The most distinctive residue of this site was an exposed phenylalanine near one end of the target, ringed by small and greasy antibody side chains. The target was a DUF4265 domain-containing protein from Pontibacter, a member of a family whose function is unknown. All structures here were predicted by computer, and each binding outcome was computed from those models; nothing was measured.

Target: MKKIIFKFWNDILDEDYVERVWAEPIDEEKGHYKIDNIPYFVTSYSDGDVVRVENEFEELVVKELIKPSGNTTINIIFFECANKQGVLDKLTSFGCEYEGMENFITGYYSVNVPEAVDYKPIYKLLNELELAEQLSFREA

The binder was an antibody Fv, its heavy and light variable domains denoted HC and LC. Residues are numbered sequentially along each chain.

Starting design: VH: QVQLVQSGAEVRKPGASVKVSCKASGDTLDGAVYSWVRQAPGQGLEWMGSILPVFGAAAYAQKFQGRVTITADESTSTAYMELSSLRSEDTAIYYCARDWGFKFPFESWGKGTLVTVSS VL: DIQMTQSPSTLSASIGDRVTITCRASEGIRKYLAWYQQKPGKAPKLLIYKASSLQSGAPSRFSGSGSGTDFTLTISSLQPDDFATYYCQQDYRLPYTFGGGTKLEIK

This is the structural model for those sequences.
């Protein structure tokens, strides 16, 4: 298990950012690593993706996607009026996993939607809640 | 390698407050989390709280609710922990620790600051 | 809160022995478990992260295993430098919590 890093513009924080994730070595000679957690901020990458890294000043920096996992990453910000736990429980019932920022960013969650899980009812649920002003969400 | 340099030992009377500093030197770390962990004499390690300076948001263990304040000054790469309403059982070594973000282990530790609370 | 139960609290062993220390979480923490070594008068030092990954600079005689709730730290052949107190810690959820520690003493 290794730490790999993403360098990107963080639209949520409105600044350049460095995000670190856990990754499993797949082929160290080629610099191939499989992401082993749900990214919080970086877009276009998901848990289980195989990426290529390069060593930059003793850091493993992600350069490109090699093999997509087929998983989808959703970022959610719950507003105070929301039934947060009820929504998270519903997402788990669909087969999703999630990780929260807890007290650091109250109401912020990153959700992994596995490839095998039907995305349509999840999108419908989140879109209805967004229209009702209970949360904001994006596909990462 | 980052070094975490903590302020020196403190002696306080019960009811007073203490503020301990932790300055990071060496590499800069975007998105770092600074944590405070204490250890009473002959006892184990106890997490007090953490701050994610990019958000200015801190999280605290319930045990220290209302008595601890953790802050950071990014311009000086320094984190602070202030503990108020001190009691004799607050006598401990106070460590600052740093990690690479949320849900990463404490890779870097300060040397600790002894705080002694005695009448 | 996730309680971390560590055993034994004290362990006496001889140089060359194989040593095993256990840590149990009160609920599933997947692999978000770290092991620290602490010597008297010193700060803790990270040995193992993500349950089984060896920290850079840590001796290869240290290994970690486990997932979910049950975790072990193993020292394959005990050296003089290994006499210390060892702590497990979960980094899965706030509040972060430590095990009670295992003091490894020379027999």
């Amino acid at each position: 298990m290794k730490k790999i890093i993403f360098k990107f513009w963080n639209d949520i924080l409105d600044e350049d950012y460095v995000e670190r994730v856990w990754a499993e070595p797949i082929d160290e000679e080629k610099g191939h690593y499989k992401i082993d957690n749900i990214p919080y901020f970086v877009t276009s990458y998901s848990d289980g993706d195989v990426v290529r890294v390069e060593n930059e000043f003793e850091e493993l920096v992600v350069k490109e996607l090699i093999k997509p996992s087929g998983n989808t990453t959703i970022n959610i910000i719950f507003f105070e009026c929301a039934n947060k736990q009820g929504v998270l429980d519903k997402l788990t019932s669909f087969g999703c996993e999630y990780e929260g920022m807890e007290n650091f960013i109250t109401g912020y969650y990153s959700v992994n939607v596995p490839e095998a899980v039907d995305y349509k009812p999840i999108y419908k649920l989140l879109n209805e809640l967004e229209l009702a002003e209970q949360l904001s969400f994006r596909e990462a | 390698q980052v070094q975490l340099v903590q302020s020196g030992a403190e002696v306080r009377k019960p009811g007073a407050s203490v503020k301990v500093s932790c300055k990071a030197s060496g590499d800069t770390l975007d998105g770092a989390v600074y944590s405070w962990v204490r250890q009473a004499p002959g006892q184990g390690l106890e997490w007090m709280g953490s701050i994610l300076p990019v958000f200015g948001a801190a999280a605290y263990a319930q045990k220290f609710q209302g008595r601890v304040t953790i802050t950071a000054d990014e311009s000086t790469s320094t984190a602070y922990m202030e503990l108020s309403s001190l009691r004799s059982e607050d006598t401990a070594i106070y460590y600052c620790a740093r990690d690479w973000g949320f849900k990463f282990p404490f890779e870097s530790w300060g040397k600790g600051t002894l705080v002694t609370v005695s009448s | 809160d996730i309680q971390m139960t560590q055993s034994p609290s004290t362990l006496s062993a001889s140089i060359g022995d194989r040593v095993t220390i256990t840590c149990r979480a009160s609920e599933g923490i997947r692999k978000y478990l770290a092991w620290y070594q602490q010597k008297p008068g010193k700060a803790p030092k990270l040995l193992i992260y993500k349950a089984s990954s060896l920290q850079s600079g840590a001796p290869s005689r240290f290994s970690g295993s486990g997932s979910g709730t049950d975790f072990t730290l193993t020292i394959s052949s005990l050296q003089p430098d290994d006499f210390a107190t060892y702590y497990c810690q979960q980094d899965y959820r706030l509040p972060y919590t430590f095990g009670g520690g295992t003091k490894l003493e020379i027999k």

The phenylalanine was target F104. In the starting model it was contacted by HC S50, L52, A57 and A59 of CDR-H2, HC F102 of CDR-H3 and LC L94 of CDR-L3. Beside it, HC F55 lay against target L13, F41, M101 and I105. A second patch was basic and aromatic: HC F104 covered target K3, R20, V21 and W22, while HC E107 formed a salt bridge with K3. Acidic target E99 was paired with HC K103 and LC R30, and LC K50 with target D36. The starting design served as the first reference.

The first mutant carried HC L29N in CDR-H1 and LC S53K in CDR-L2. It was a poorer predicted binder than the reference. HC L29 had only grazed target R20, and N29 made no lasting contact. LC K53 settled against target M1, which S53 had scarcely met, but the backbone H-bonds from HC D30 to R20 and from LC L94 to E102 disappeared. Losing those H-bonds may have outweighed the added contact, though the two changes cannot be separated.

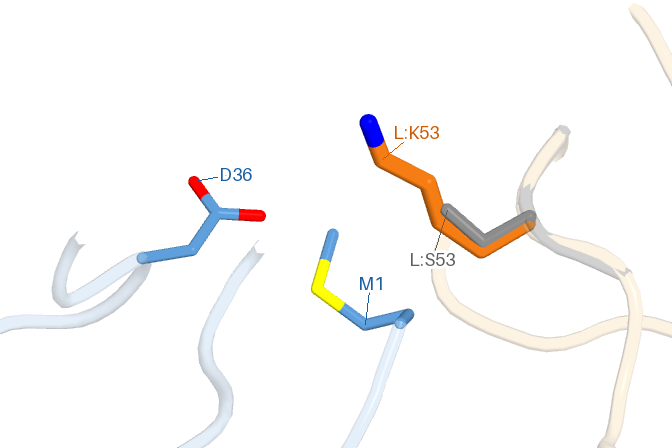
Close-up of LC S53K, old side chain gray and new one orange, with target M1 and D36 in blue and the old binder laid onto the new pose. Each close-up shows one of several predicted models, with close polar atoms joined by dashes; a bond that most other predictions lack is treated as absent in the text.

HC A57L, HC F104Y and LC S53K were combined in the next mutant, for which a large loss in binding was predicted. HC A57 had touched target F104, and HC F104 had covered K3, R20, V21 and W22. The model gave no reliable placement for the mutant, so its new contacts cannot be read. One possible reason is that the larger L57 fitted poorly against target F104, but any of the three changes could be responsible.

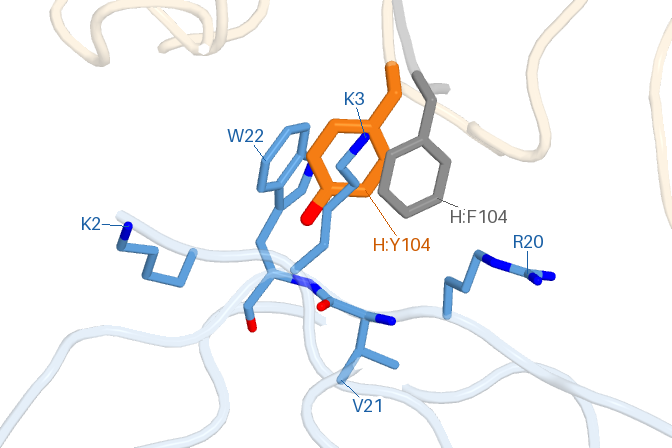
Close-up of HC F104Y near target K2, K3, R20, V21 and W22, with the variant laid onto the earlier design's pose.

Another mutant joined HC F102Y and HC E107S, both in CDR-H3, with LC L94T in CDR-L3. The combination was predicted to diminish binding. HC Y102 kept its contacts with target Y40, M101 and F104 and added H-bonds to E102 and to the backbone of G100. HC S107, however, no longer reached K3, whose salt bridge with E107 was gone. LC T94 kept its backbone H-bond to E102 but touched only F104. Loss of the charge pair with K3 is a plausible cause, not an isolated one.

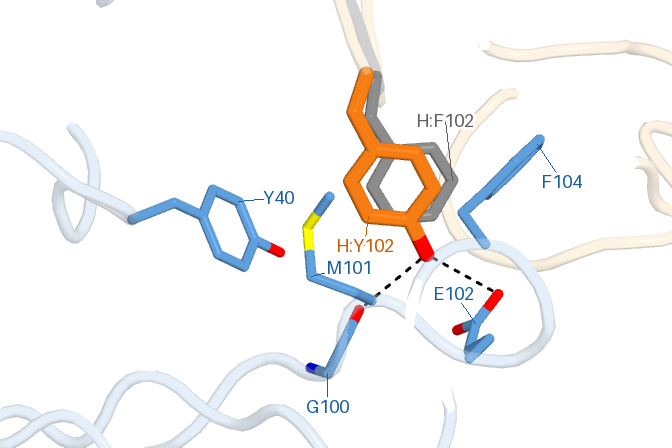
Close-up of HC F102Y with target Y40, G100, M101, E102 and F104.

HC E107R was then paired with LC S53K, and the mutant was a far poorer predicted binder. In the reference, HC E107 formed a salt bridge with target K3, while LC S53 made only slight contact with M1. No trustworthy pose was obtained for the mutant. Placing arginine where an acid had faced a lysine would be expected to replace attraction with repulsion, although LC S53K may also have contributed.

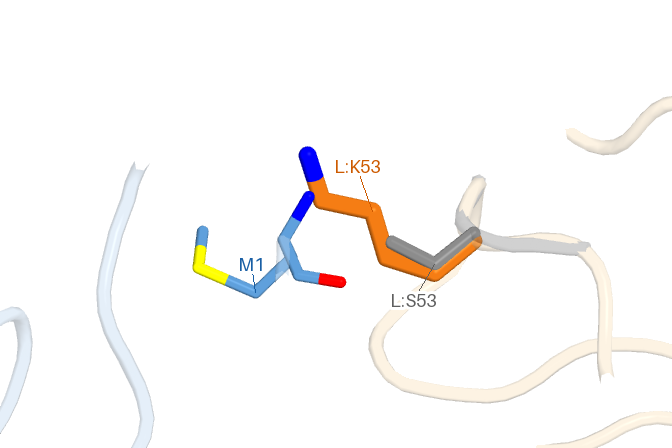
Close-up of LC S53K beside target M1, with the variant laid onto the earlier design's pose.

Two light-chain changes, Y32N in CDR-L1 and Y92R in CDR-L3, left predicted binding essentially unchanged. LC Y32 had brushed target N37 and E99, and N32 held neither. LC R92 gained a salt bridge with E99, and HC K103 gained one with E102. Against this, LC K50 lost its salt bridge with D36, and HC D30 lost its contacts with V18 and R20. The new charge pairs may simply have offset those losses.

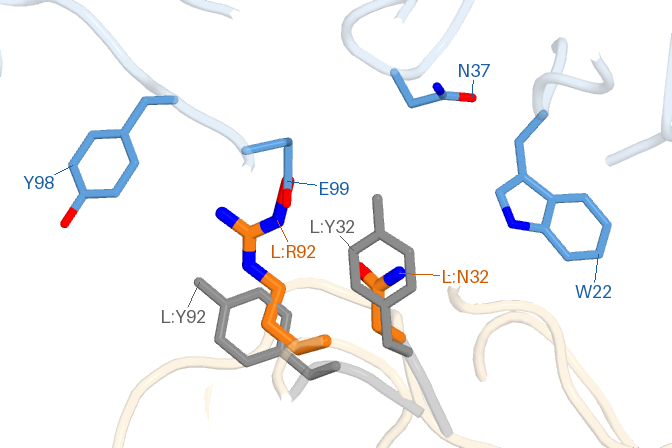
Close-up of LC Y92R and Y32N with target W22, N37, Y98 and E99.

The mutant with HC V54S in CDR-H2 and HC W100D in CDR-H3 was a better predicted binder and became the reference. HC S54 still lay against target Y17, as V54 had. HC W100 had rested on K3 and R20; D100 stayed against both and added a salt bridge with K3. An acid between two basic residues offers a reasonable explanation, though V54S was not tested apart from it.

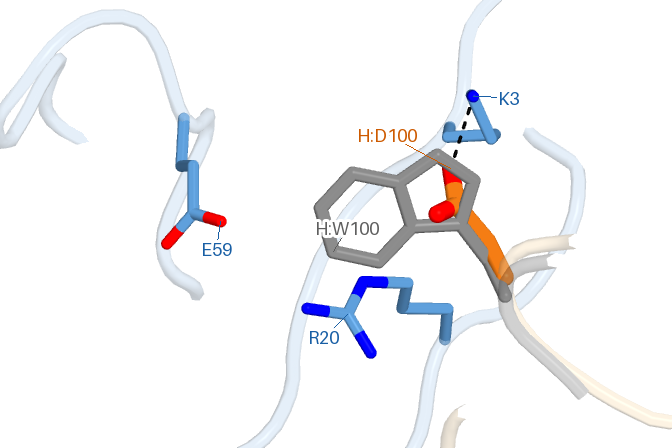
Close-up of HC W100D with target K3, R20 and E59.

HC V33I, in CDR-H1, was made alone. It gave a predicted gain, and the mutant replaced the reference. V33 had only skimmed target F104, whereas I33 rested firmly against it. Here the effect belonged to one change: the slightly larger greasy side chain probably covered more of the phenylalanine.

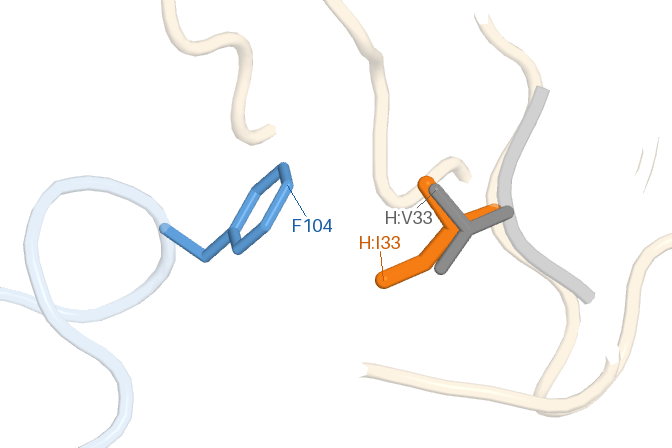
Close-up of HC V33I with target F104.

HC F55L, D100W and K103Y were introduced together, and a large predicted loss followed. HC L55 kept target L13 and I105 but gave up Y17 and F41. HC W100 touched only R20, without the salt bridges D100 had made with K3 and R20. HC Y103 gained H-bonds to Y40 and to the backbone of G100 but lost the K103 salt bridge with E99. Removing charge pairs on both sides of the loop probably mattered, but the shares of the three changes are unknown.

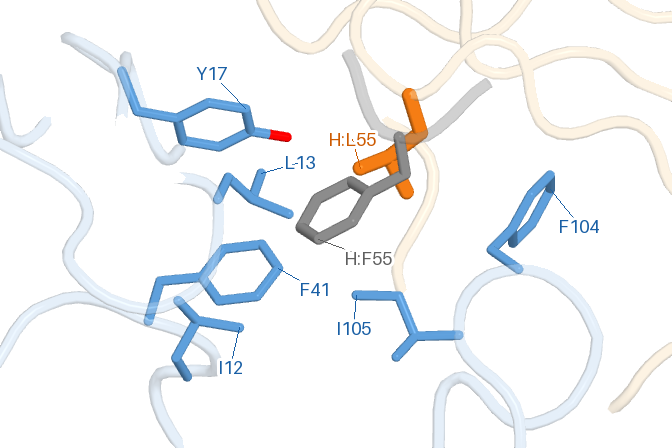
Close-up of HC F55L with target L13, Y17, F41, F104 and I105, and I12 nearby.

With HC D30S and A32Y in CDR-H1 and F102L in CDR-H3, the mutant was predicted to boost binding and became the reference. HC D30 had sat near target E15, a like charge; S30 formed a side-chain H-bond to the backbone of V18 and a backbone H-bond to R20. HC A32 had touched nothing, while Y32 lay against R20 and H-bonded to it. HC L102 kept the contacts of F102 with M101, E102 and F104. Relief of the acid-acid repulsion and the new contacts at R20 may both have helped, even though D100 lost its salt bridge with R20.

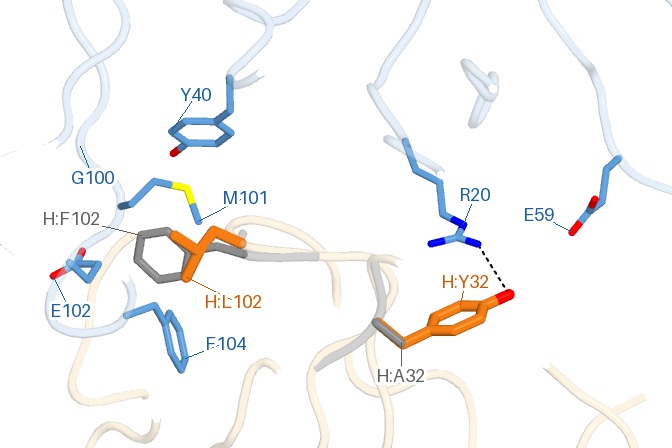
Close-up of HC F102L and A32Y with target R20, Y40, E59, G100, M101, E102 and F104.

A mutant with HC G31R in CDR-H1 and HC F55L and A57V in CDR-H2 was a poorer predicted binder. HC R31 reached target V18 and made a backbone H-bond to R20, but S30 lost both of its H-bonds. HC L55 gained F104 at the expense of Y17 and F41. HC V57 still met F104, while S50 no longer did. The smaller, non-aromatic L55 may have covered the greasy patch less well, but the three changes remain entangled.

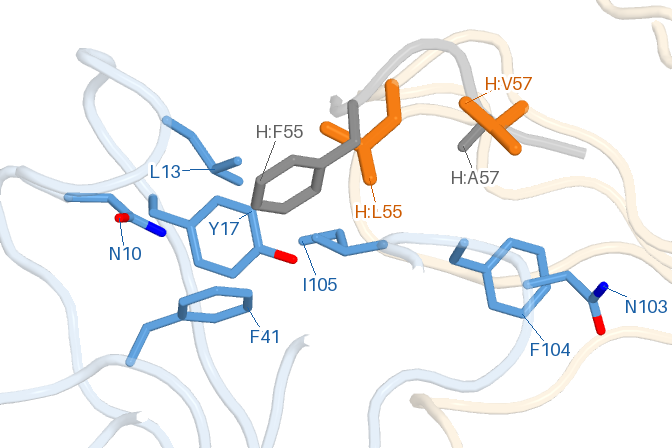
Close-up of HC F55L and A57V with target N10, L13, Y17, F41, N103, F104 and I105.

LC Y32L and LC R93G together brought a predicted loss. LC Y32 had lightly touched target W22, D36 and N37, and R93 had lightly touched E102; neither replacement kept a lasting contact. Loss of polar reach toward this side of the target is a possible reason, but the contacts at stake were slight.

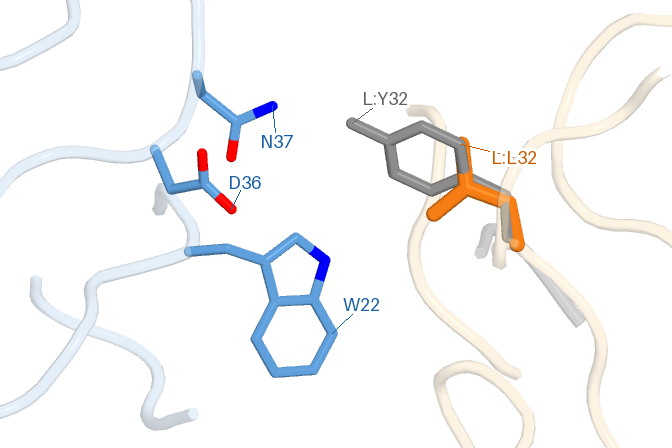
Close-up of LC Y32L with target W22, D36 and N37.

HC L52E, a single change in CDR-H2, was predicted to bind about as well as the reference. L52 had lain against target F104; E52 turned to Y17, touching it and forming an H-bond. HC S54 gained an H-bond to E15, and HC F55 exchanged Y17 for M101 and F104. The new polar contacts may have made up for the lost greasy one.

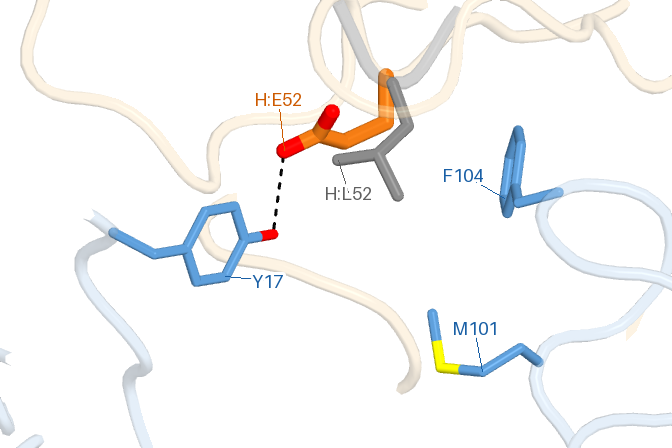
Close-up of HC L52E with target Y17, M101 and F104.

In the mutant with HC D100K and F104T, both in CDR-H3, a large predicted loss was found. HC K100 stayed beside target K3 and R20, but as a third positive charge, with no salt bridge. HC T104 kept K3 and W22 yet lost R20 and V21. The salt bridge from E107 to K3 vanished as well. Charge repulsion and a smaller contact surface would each fit the result; the pairing does not tell them apart.

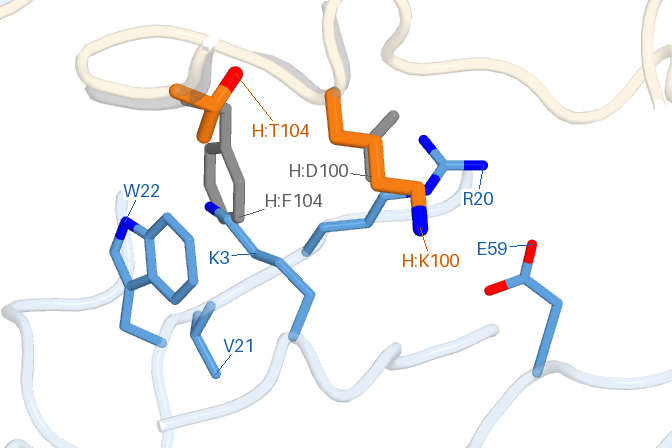
Close-up of HC F104T and D100K with target K3, R20, V21, W22 and E59.

HC Y32V, HC F104E and LC L94P made a far poorer predicted binder. The reference had HC Y32 on target R20, HC F104 across K3, R20, V21 and W22, and LC L94 on E102 and F104, with a backbone H-bond to E102. The mutant's pose was too uncertain to interpret. Proline cannot donate a backbone H-bond, and glutamate lacks the aromatic surface of phenylalanine, but no single change can be blamed.

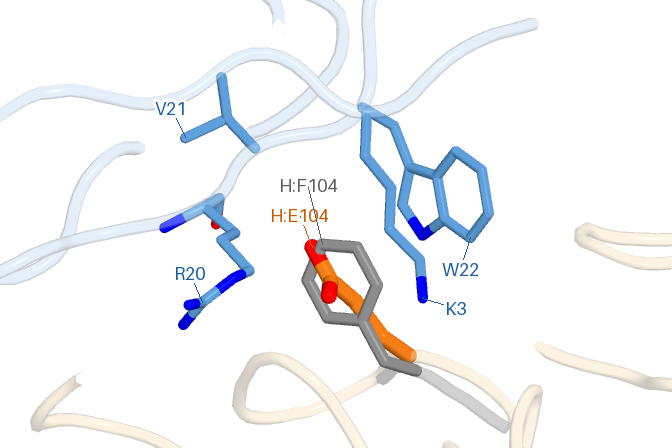
Close-up of HC F104E with target K3, R20, V21 and W22.

HC D99N in CDR-H3 was combined with LC Y49S in the light-chain framework. This mutant was a better predicted binder and took over as the reference. Neither D99 nor N99 had a lasting target contact. LC S49 still touched W22 but lost the Y49 H-bond to the backbone of M1, which LC S53 now made instead. These contacts show a substitution more than an improvement, so the gain remains largely unexplained.

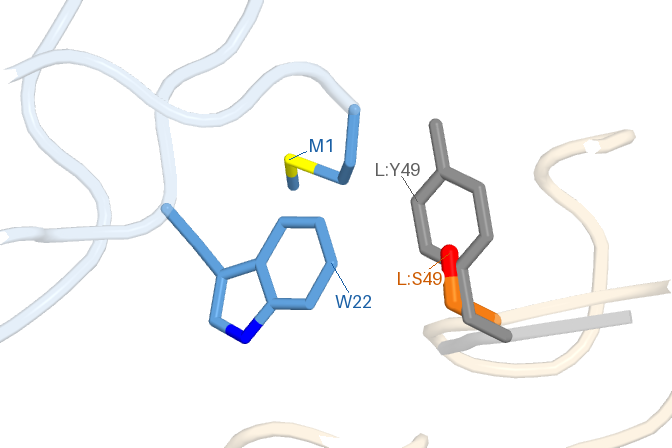
Close-up of LC Y49S with target M1 and W22.

The last mutant paired HC L29M in CDR-H1 with HC P105H in CDR-H3, and predicted binding fell sharply. HC M29 lost the slight contacts of L29 with target V18, R20 and E59. HC H105 actually met W22 more fully than P105 had. Elsewhere, HC S30 left Y17, K103 left its packing against E99, and LC Y32 lost its H-bond to N37. These scattered losses do not clearly account for so large a drop.

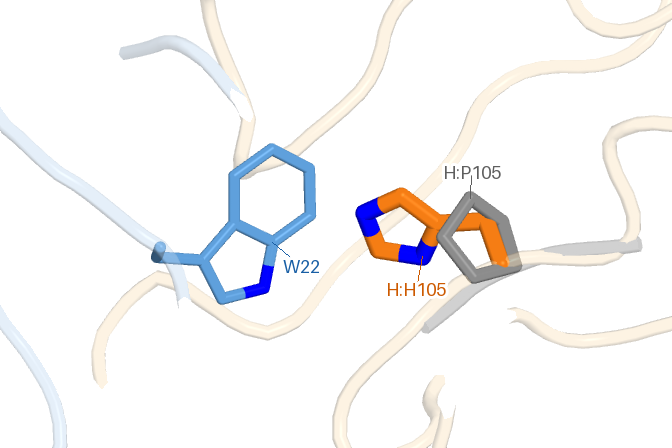
Close-up of HC P105H with target W22.

The best design overall was therefore the mutant carrying HC D99N and LC Y49S on top of the earlier retained changes: HC D30S, A32Y, V33I, V54S, W100D and F102L. It was a far better predicted binder than the starting design.

Final design: VH: QVQLVQSGAEVRKPGASVKVSCKASGDTLSGYIYSWVRQAPGQGLEWMGSILPSFGAAAYAQKFQGRVTITADESTSTAYMELSSLRSEDTAIYYCARNDGLKFPFESWGKGTLVTVSS VL: DIQMTQSPSTLSASIGDRVTITCRASEGIRKYLAWYQQKPGKAPKLLISKASSLQSGAPSRFSGSGSGTDFTLTISSLQPDDFATYYCQQDYRLPYTFGGGTKLEIK

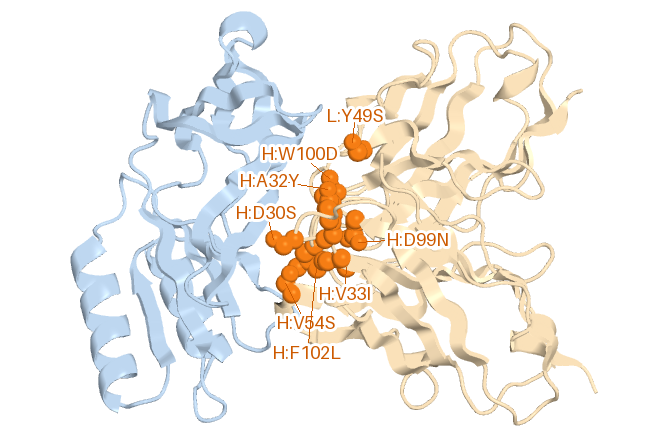
The whole final complex, target pale blue and binder pale orange, with the side chains that differ from the start as orange spheres.

Taken together, the predictions favor a binder that meets target F104 with a close greasy surface. Isoleucine at HC 33 has the clearest support, since it was tested alone. HC 52 was tolerant, accepting leucine or glutamate. HC 57 is best kept small: leucine and valine appeared only in poorer mutants, though always in company. At HC 55, phenylalanine is favored over leucine for the patch around L13, Y17, F41 and I105, with the same reservation.

Around K3 and R20, the predictions favor acids at HC 100 and HC 107 and phenylalanine at HC 104. Every replacement tried at HC 104 (tyrosine, threonine, glutamate) accompanied a large predicted loss, but never by itself. Lysine at HC 100 and arginine at HC 107 are best avoided, as like charges would meet there. Serine at HC 30 and tyrosine at HC 32 suit V18 and R20, and serine avoids an acid near E15.

Toward E99, basic HC K103 and LC R30 are worth keeping, as is LC K50 for D36. LC S53 is better left as serine, because lysine there appeared only in poorer mutants, again never alone. LC L94 also merits retention for its contacts with E102 and F104, though its replacements were never tested singly.